Side-chain changes in a minibinder against a bacterial macro H2A1-like putative phosphatase

The target was a bacterial putative phosphatase, a protein resembling the C-terminal domain of histone macro H2A1.

Target sequence: MSTIFQSQSGQIELILGNIVEQNVDAIVNAANTKLKGGGGVDGAIHRAAGSTLLEECLALPIDERGQRCPTGEARITSAGNLSAKYVIHTVGPFFNQKYYDKSVSLLEKAYLSSLILANDRKCRSIAFPSISTGAYRFPIEAAAKIALQTTIDFLQKETSIELVQSGVNRPMIESSSSK

Starting minibinder sequence: MEEFKKVLKEKLEQLVETGDFNKAFKDYQDGAKDFFKKIKSEKLKEEILAQSFAAFVAVDLLSKYNSKEQMYKIIESMAKIITEQVKKALKKEQ

The two are predicted to dock like this:
């Protein structure tokens, strides 16, 4: 791992491995608004955490639109069988070029909401996947800039978080059937 | 591997000096094309390229918070680490 930013409170490291296996206080899940699991990193997290993770997700309130976690928001659960203390489920946007500024804003909010929840729980470390860059098709360059900028700005403030691991490239998936 | 590391380092430094992300990354791809041709696995090529791209994004953003001198030290460290990861991945291919 390489440290790419150092502040009074903490540092950011790029990770190229599977975030599911990271020994951190909080692992961030790139979820859908219903928090029902899915493919990609979401599926990998649920498989590793075991069924209690999904049970906790399904116990979360549903709003009038059928959403447990609106885009840009985050929710926190225990981590089941993961070594982390928490899973933070966040929902990034589906990328829409016509509404570029809104897509950027929602992705920023997904990162920020997750950092706030981790900080409120006094987490010392958090690991992010690359949010929205898989099936949601957020351009990888723009998403990496948003991820790094949001976390750099957050770490300039007083926080319990000492380490942010950032997967700024394409999300890891456990099965790769298409090539 | 010294050629790959040299090209990566030089083009990351070019990004710091010029601020032109697209040209620096294109020049990196051009300068490293013979290295990439030697790699048999298309999956491995894509992974190495994605990792390189993330390094260019990081350097572009960090230039706002660091002096040029600081950026050159960061780039040296990044180039070393990336080169070691690539070296390990190529040994597995054999």
């Amino acid at each position: 791992m390489s440290t790419i930013f150092q502040s009074q409170s903490g540092q950011i490291e790029l990770i190229l491995g599977n975030i599911v296996e990271q020994n951190v206080d909080a692992i961030v899940n790139a979820a859908n608004t219903k928090l029902k699991g899915g493919g990609g990193v979401d599926g990998a997290i649920h498989r590793a955490a075991g069924s209690t993770l999904l049970e906790e997700c399904l116990a979360l309130p549903i709003d009038e639109r059928g959403q447990r976690c609106p885009t840009g928001e985050a929710r926190i659960t225990s981590a089941g069988n993961l070594s982390a203390k928490y899973v933070i489920h966040t929902v990034g946007p589906f990328f829409n070029q016509k509404y570029y500024d809104k897509s950027v804003s929602l992705l920023e909010k997904a990162y920020l909401s997750s950092l706030i929840l981790a900080n409120d729980r006094k987490c010392r470390s958090i690991a992010f996947p690359s949010i929205s860059t898989g099936a949601y098709r957020f351009p990888i360059e723009a998403a990496a800039k948003i991820a790094l900028q949001t976390t750099i700005d957050f770490l300039q403030k007083e926080t319990s978080i000492e380490l942010v691991q950032s997967g700024v490239n394409r999300p890891m998936i456990e099965s790769s059937s298409s090539k | 591997m010294e050629e790959f590391k040299k090209v990566l380092k030089e083009k990351l430094e070019q990004l710091v000096e010029t601020g032109d992300f697209n040209k620096a990354f294109k020049d990196y791809q051009d300068g490293a094309k013979d290295f990439f041709k030697k790699i048999k696995s298309e999956k491995l090529k894509e992974e190495i390229l994605a990792q390189s791209f993330a390094a260019f994004v990081a350097v572009d953003l960090l230039s706002k918070y660091n002096s040029k001198e600081q950026m050159y030290k960061i780039i040296e460290s990044m180039a070393k680490i990336i080169t070691e990861q690539v070296k390990k991945a190529l040994k597995k291919e054999q």

All structures and outcomes here were computed rather than measured, with each effect resting on how a structure prediction rated the interface.

The first mutant, Q51K/L61Y/Y65N in binder helix 3, left the modelled interface about level with the starting design. K51 traded contact with target L16 for a hydrogen bond to S2. N65 gave up the tyrosine's hydrogen bonds to target Q149 and D153 and its contact with I152, but in a shifted pose Y61 reached those same residues and bonded to D153. One tyrosine may have stood in for the other. The starting design remained the incumbent, the best so far and the parent of the next mutant.

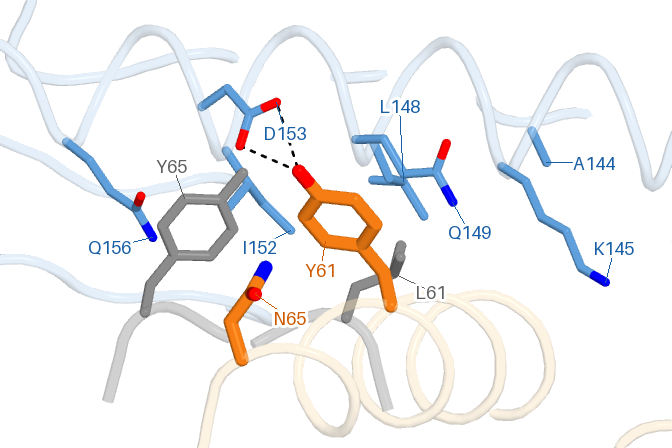
L61Y and Y65N near target L148, Q149, I152 and D153, with old side chains gray, new ones orange and target residues blue. In every panel, a dashed line is a polar contact in that particular model; the discussion ignores those that don't recur across predictions.

A54Y/K64F, also in helix 3, was expected to make little difference. Where alanine had only grazed target V168, Y54 lay against L14, A144, L148 and V168 and hydrogen-bonded to S166. F64 lost the lysine's marginal contact with target Q149. The contacts did not explain why the added packing brought no gain, and neither change was kept.

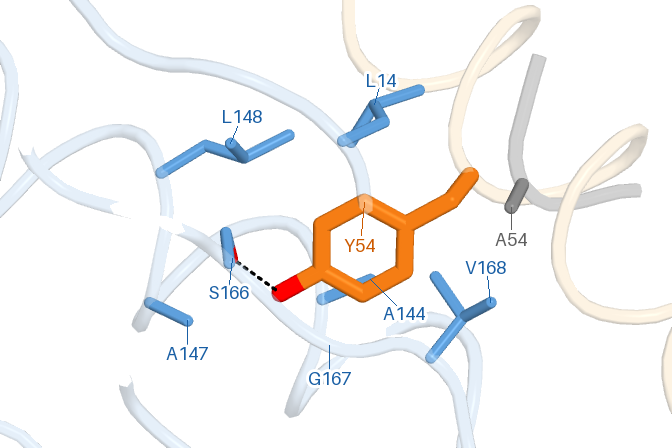
A54Y among target L14, A144, L148, S166 and V168.

With I81Q in helix 4, the modelled interface improved greatly. Isoleucine had rested on target M1 and S2, whereas glutamine lay against T3 and hydrogen-bonded to the backbone of I4. The pose shifted, bringing binder F21, E47 and Q51 against target K145, L16 and M1, respectively. An amide can pair with the exposed backbone of a strand as a hydrocarbon cannot, which probably accounted for the gain. This mutant became the incumbent.

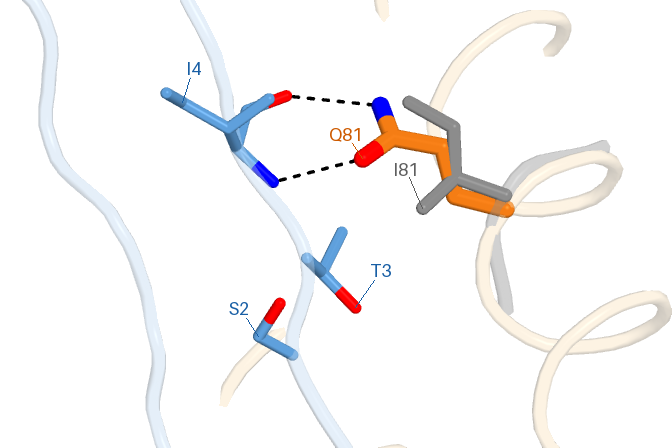
I81Q beside target S2, T3 and I4, with the old binder laid onto the new pose.

L44G/Q81L was expected to hurt badly. L81 lost the backbone hydrogen bond and merely brushed target S2, the pose moved, and the contacts just gained by binder F21, E47 and Q51 disappeared. G44, in helix 3, lost a faint contact with target M1 and may have loosened the helix. Although the glycine could share the blame, the result fitted a need for a polar group at position 81. The incumbent stayed.

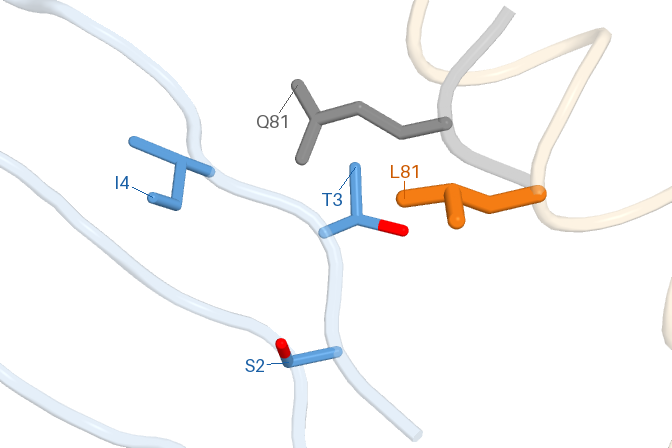
Q81L beside target S2, T3 and I4.

The helix 3 mutant K43E/E46Y/Q51W made the modelled interface deteriorate sharply. E43 removed a positive charge from beside target R170, but neither it nor Y46 kept a steady contact, whereas both old residues had touched target M172. In the incumbent, Q51 hydrogen-bonded to target T3 and the backbone of L14; tryptophan instead lay against N169 in an altered pose. These losses plausibly outweighed any relief of charge repulsion, and the mutant was dropped.

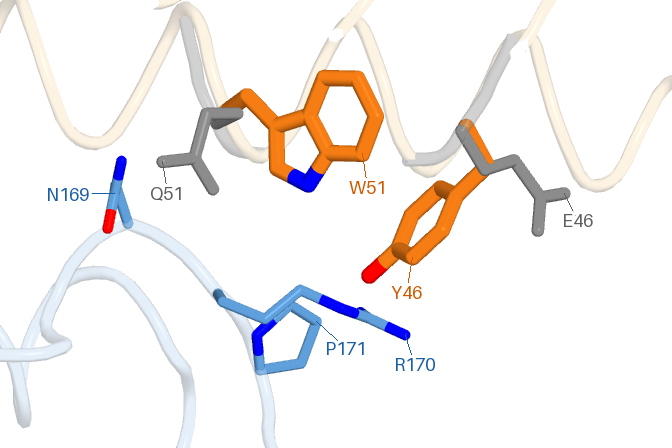
Q51W and E46Y with target N169, R170 and P171, the old binder laid onto the new pose.

F21I/K64H/I74H, spread over helices 2, 3 and 4, was expected to hurt severely and was not kept. Beforehand, F21 had leaned on target K145, K64 had hardly reached Q149, and I74 had made no lasting target contact. The mutant could not be placed reliably on the target, so no new contacts could explain the result. A polar histidine in place of I74 may have disturbed the binder's own packing.

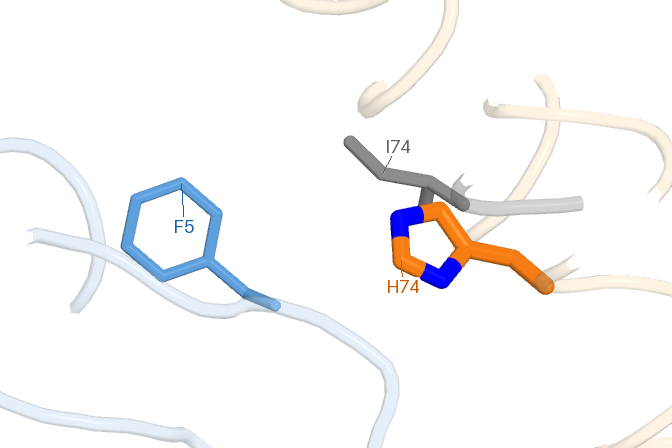
I74H with target F5.

Under Q51N/F53L, the modelled interface deteriorated greatly. L53 still touched target E141, as phenylalanine had. N51 kept contact with target M1 but lost the hydrogen bonds to T3 and L14. Asparagine carries the same amide as glutamine on a chain one carbon shorter, so reach may have mattered, though the smaller residue at 53 could also have contributed. The incumbent held.

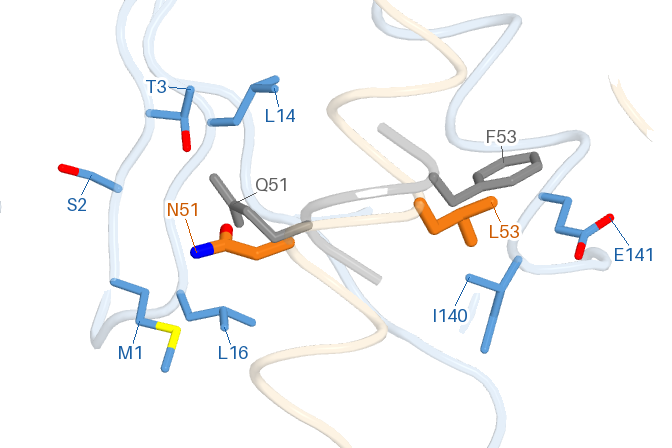
Q51N and F53L with target M1, T3, L14 and E141.

L62Y/Q85Y, in helices 3 and 4, was expected to do substantial harm. L62 had sat against the hydrophobic target residues F5 and I152, and Q85 against M1. The mutant gave no trustworthy pose and was discarded. A larger, hydroxyl-bearing ring may have fitted poorly at either site, but the two effects could not be separated.

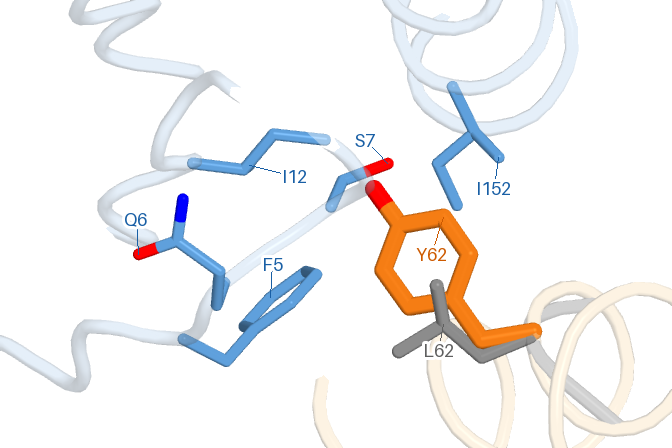
L62Y near target F5, S7 and I152, with the mutant laid onto the earlier design's pose.

Q85F alone made the modelled interface deteriorate steeply. Phenylalanine settled on target L16 instead of M1, and the binder shifted. Binder Q51 lost its contact with target M1 and its hydrogen bond to T3, while binder F21 left target K145. The ring apparently found a hydrophobic partner at the expense of contacts elsewhere, so the incumbent kept Q85.

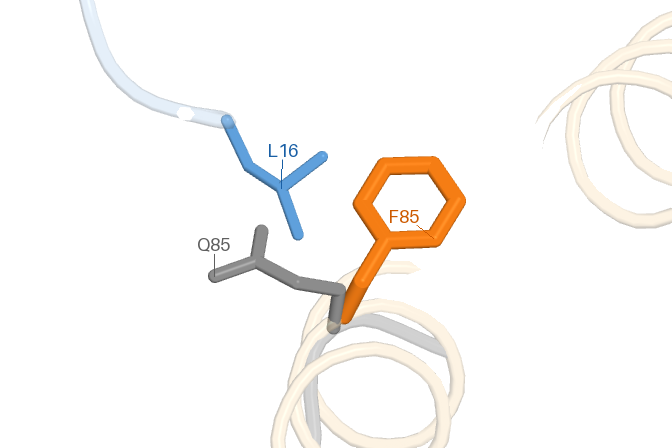
Q85F with target L16, the old binder laid onto the new pose.

A50S/I82M was expected to help. Alanine at 50 in helix 3 had only skimmed the target loop from V168 to R170, while serine met P171 and hydrogen-bonded to the backbone of M172. M82 in helix 4 touched target T3, as isoleucine had. Binder F25, E46 and I48 gained contacts with target I173, P171 and M1, respectively, although binder A54 left V168. Either the new hydroxyl or the more flexible methionine could have been responsible, and both passed into the new incumbent.

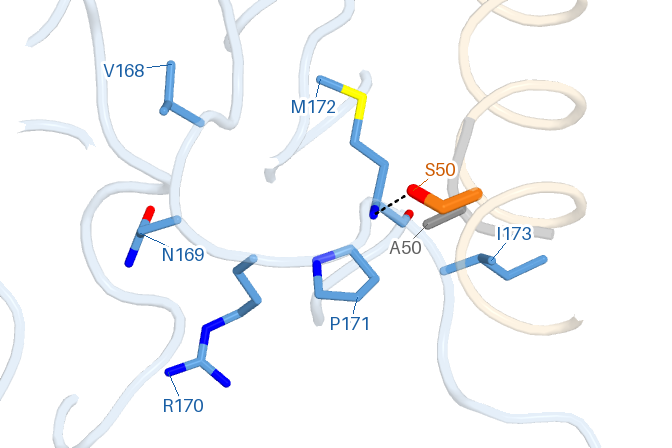
A50S beside the target stretch from V168 to I173.

With S50A/A55I/L61V, all in helix 3, the modelled interface improved. Restoring alanine removed the bond to target M172, and contacts with P171 and I173 went too. However, I55 reached target T3, where alanine had scarcely met L14. V61 kept target L148 and Q149 while exchanging I152 for K145, and binder D60 formed a salt bridge with K145. A closer fit to the target's strand and helix seems to have outweighed the loop contacts, though no single change could be credited. This mutant became the incumbent, retaining Q81 and M82.

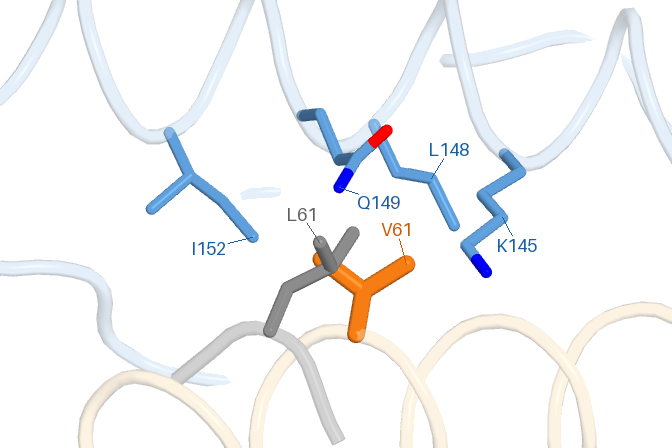
L61V against target K145, L148, Q149 and I152.

Q51W/F53W/V57F was expected to hurt greatly. W51 spread across target M1 to T3 and L14 to L16 but made neither of the glutamine's hydrogen bonds. W53 added target A144 and P171 to its contact with E141, while F57 kept K145 and lost A144. The salt bridge from binder D60 also broke. Broader aromatic contact apparently could not replace the polar pairings, and the incumbent stood.

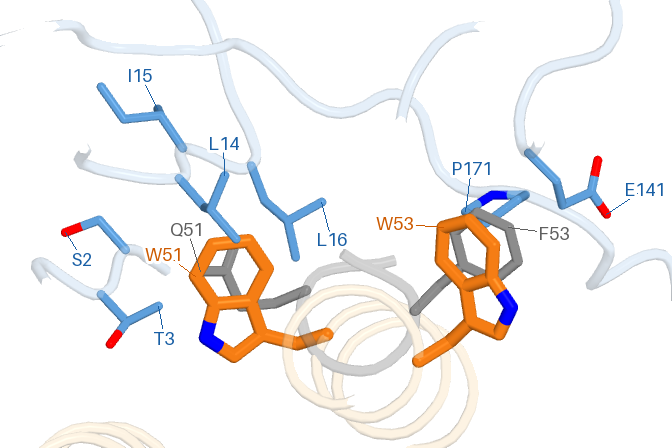
Q51W and F53W with target T3, L14, L16, E141 and P171.

A50D left the modelled interface essentially as good as before. Aspartate formed a salt bridge with target R170, which alanine had only brushed. Salt bridges on exposed loops often repay little more than the cost of shedding water, which may have been the case here. The change was not carried forward.

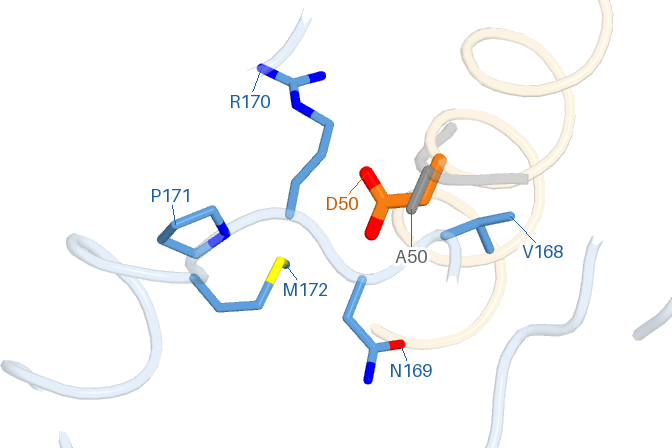
A50D beside target R170 and its neighbours from V168 to M172.

The modelled interface deteriorated with Q51A/F53L/V61L. A51 lost the hydrogen bonds to target T3 and L14, while L53 stayed on E141. L61 regained target I152 and binder Y65 bonded to Q149, but the salt bridge between binder D60 and target K145 was lost. The missing polar links from positions 51 and 60 were a likely cause, and the incumbent was retained.

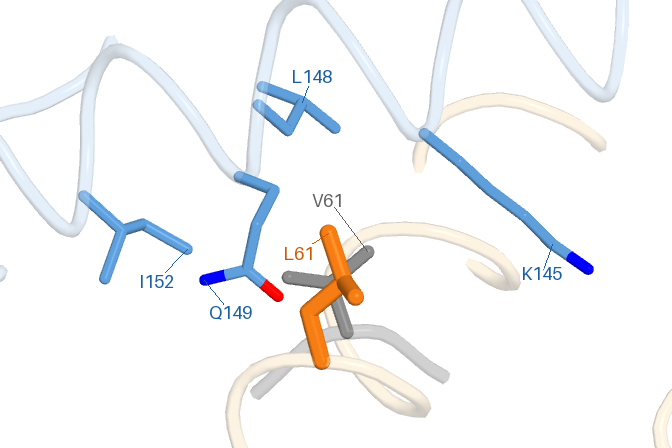
V61L against target K145, L148, Q149 and I152.

I48Q/Q51V/Q85F was expected to hurt. Q48 lost the isoleucine's contact with target M1. V51 and F85 both touched target L16, and neither side chain could supply the former hydrogen bonds, from Q51 to target T3 and L14 and from Q85 to the backbone of target S2. The pose shifted and binder I55 left T3. This again suggested that these target strands favored polar partners, and the incumbent stayed.

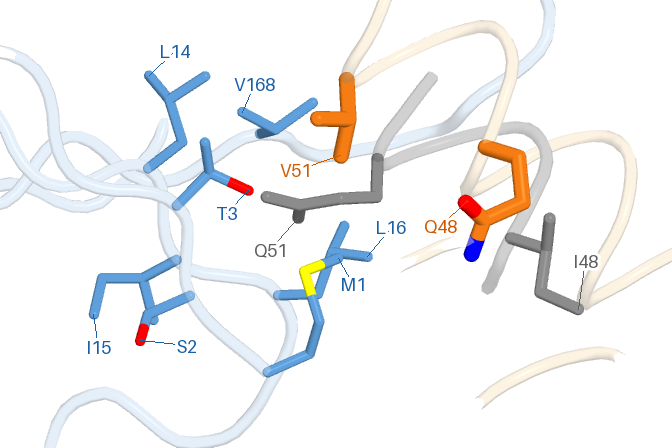
Q51V and I48Q with target M1, T3, L14 and L16.

The best design overall was the incumbent produced by S50A/A55I/L61V, which differed from the start by A55I/L61V/I81Q/I82M. Its interface was predicted with confidence and was greatly improved over the starting one.

Final sequence: MEEFKKVLKEKLEQLVETGDFNKAFKDYQDGAKDFFKKIKSEKLKEEILAQSFAIFVAVDVLSKYNSKEQMYKIIESMAKQMTEQVKKALKKEQ

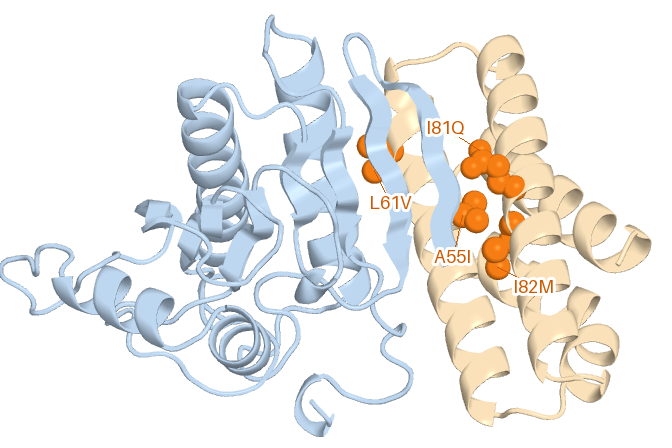
The whole final complex, with the target pale blue, the binder pale orange and side chains that differ from the start as orange spheres.

The predictions favored a binder that met the target's N-terminal strands with glutamines: Q81 bonding to the backbone of I4, Q51 to T3 and the backbone of L14, and Q85 to the backbone of S2. Single changes supported Q81 and Q85. Q51 was only changed alongside other residues, but every mutant that replaced it fared worse once Q81 was present. Around these amides, hydrophobic binder residues I48, I55, A58, L62, M78 and M82 covered target M1, T3 and F5.

Along the target helix, the favored design placed aromatic F21 and F53 on target E141, compact V57 and V61 over the stretch from A144 to Q149, acidic D60 opposite K145, and Y65 against I152 and D153. The predictions argued against hydrophobic replacements for the three glutamines and, less certainly because the changes came in groups, against a shorter side chain at 51 or bulky rings at 57 and 62. Added contacts, such as the salt bridge to target R170, did not by themselves bring an expected gain.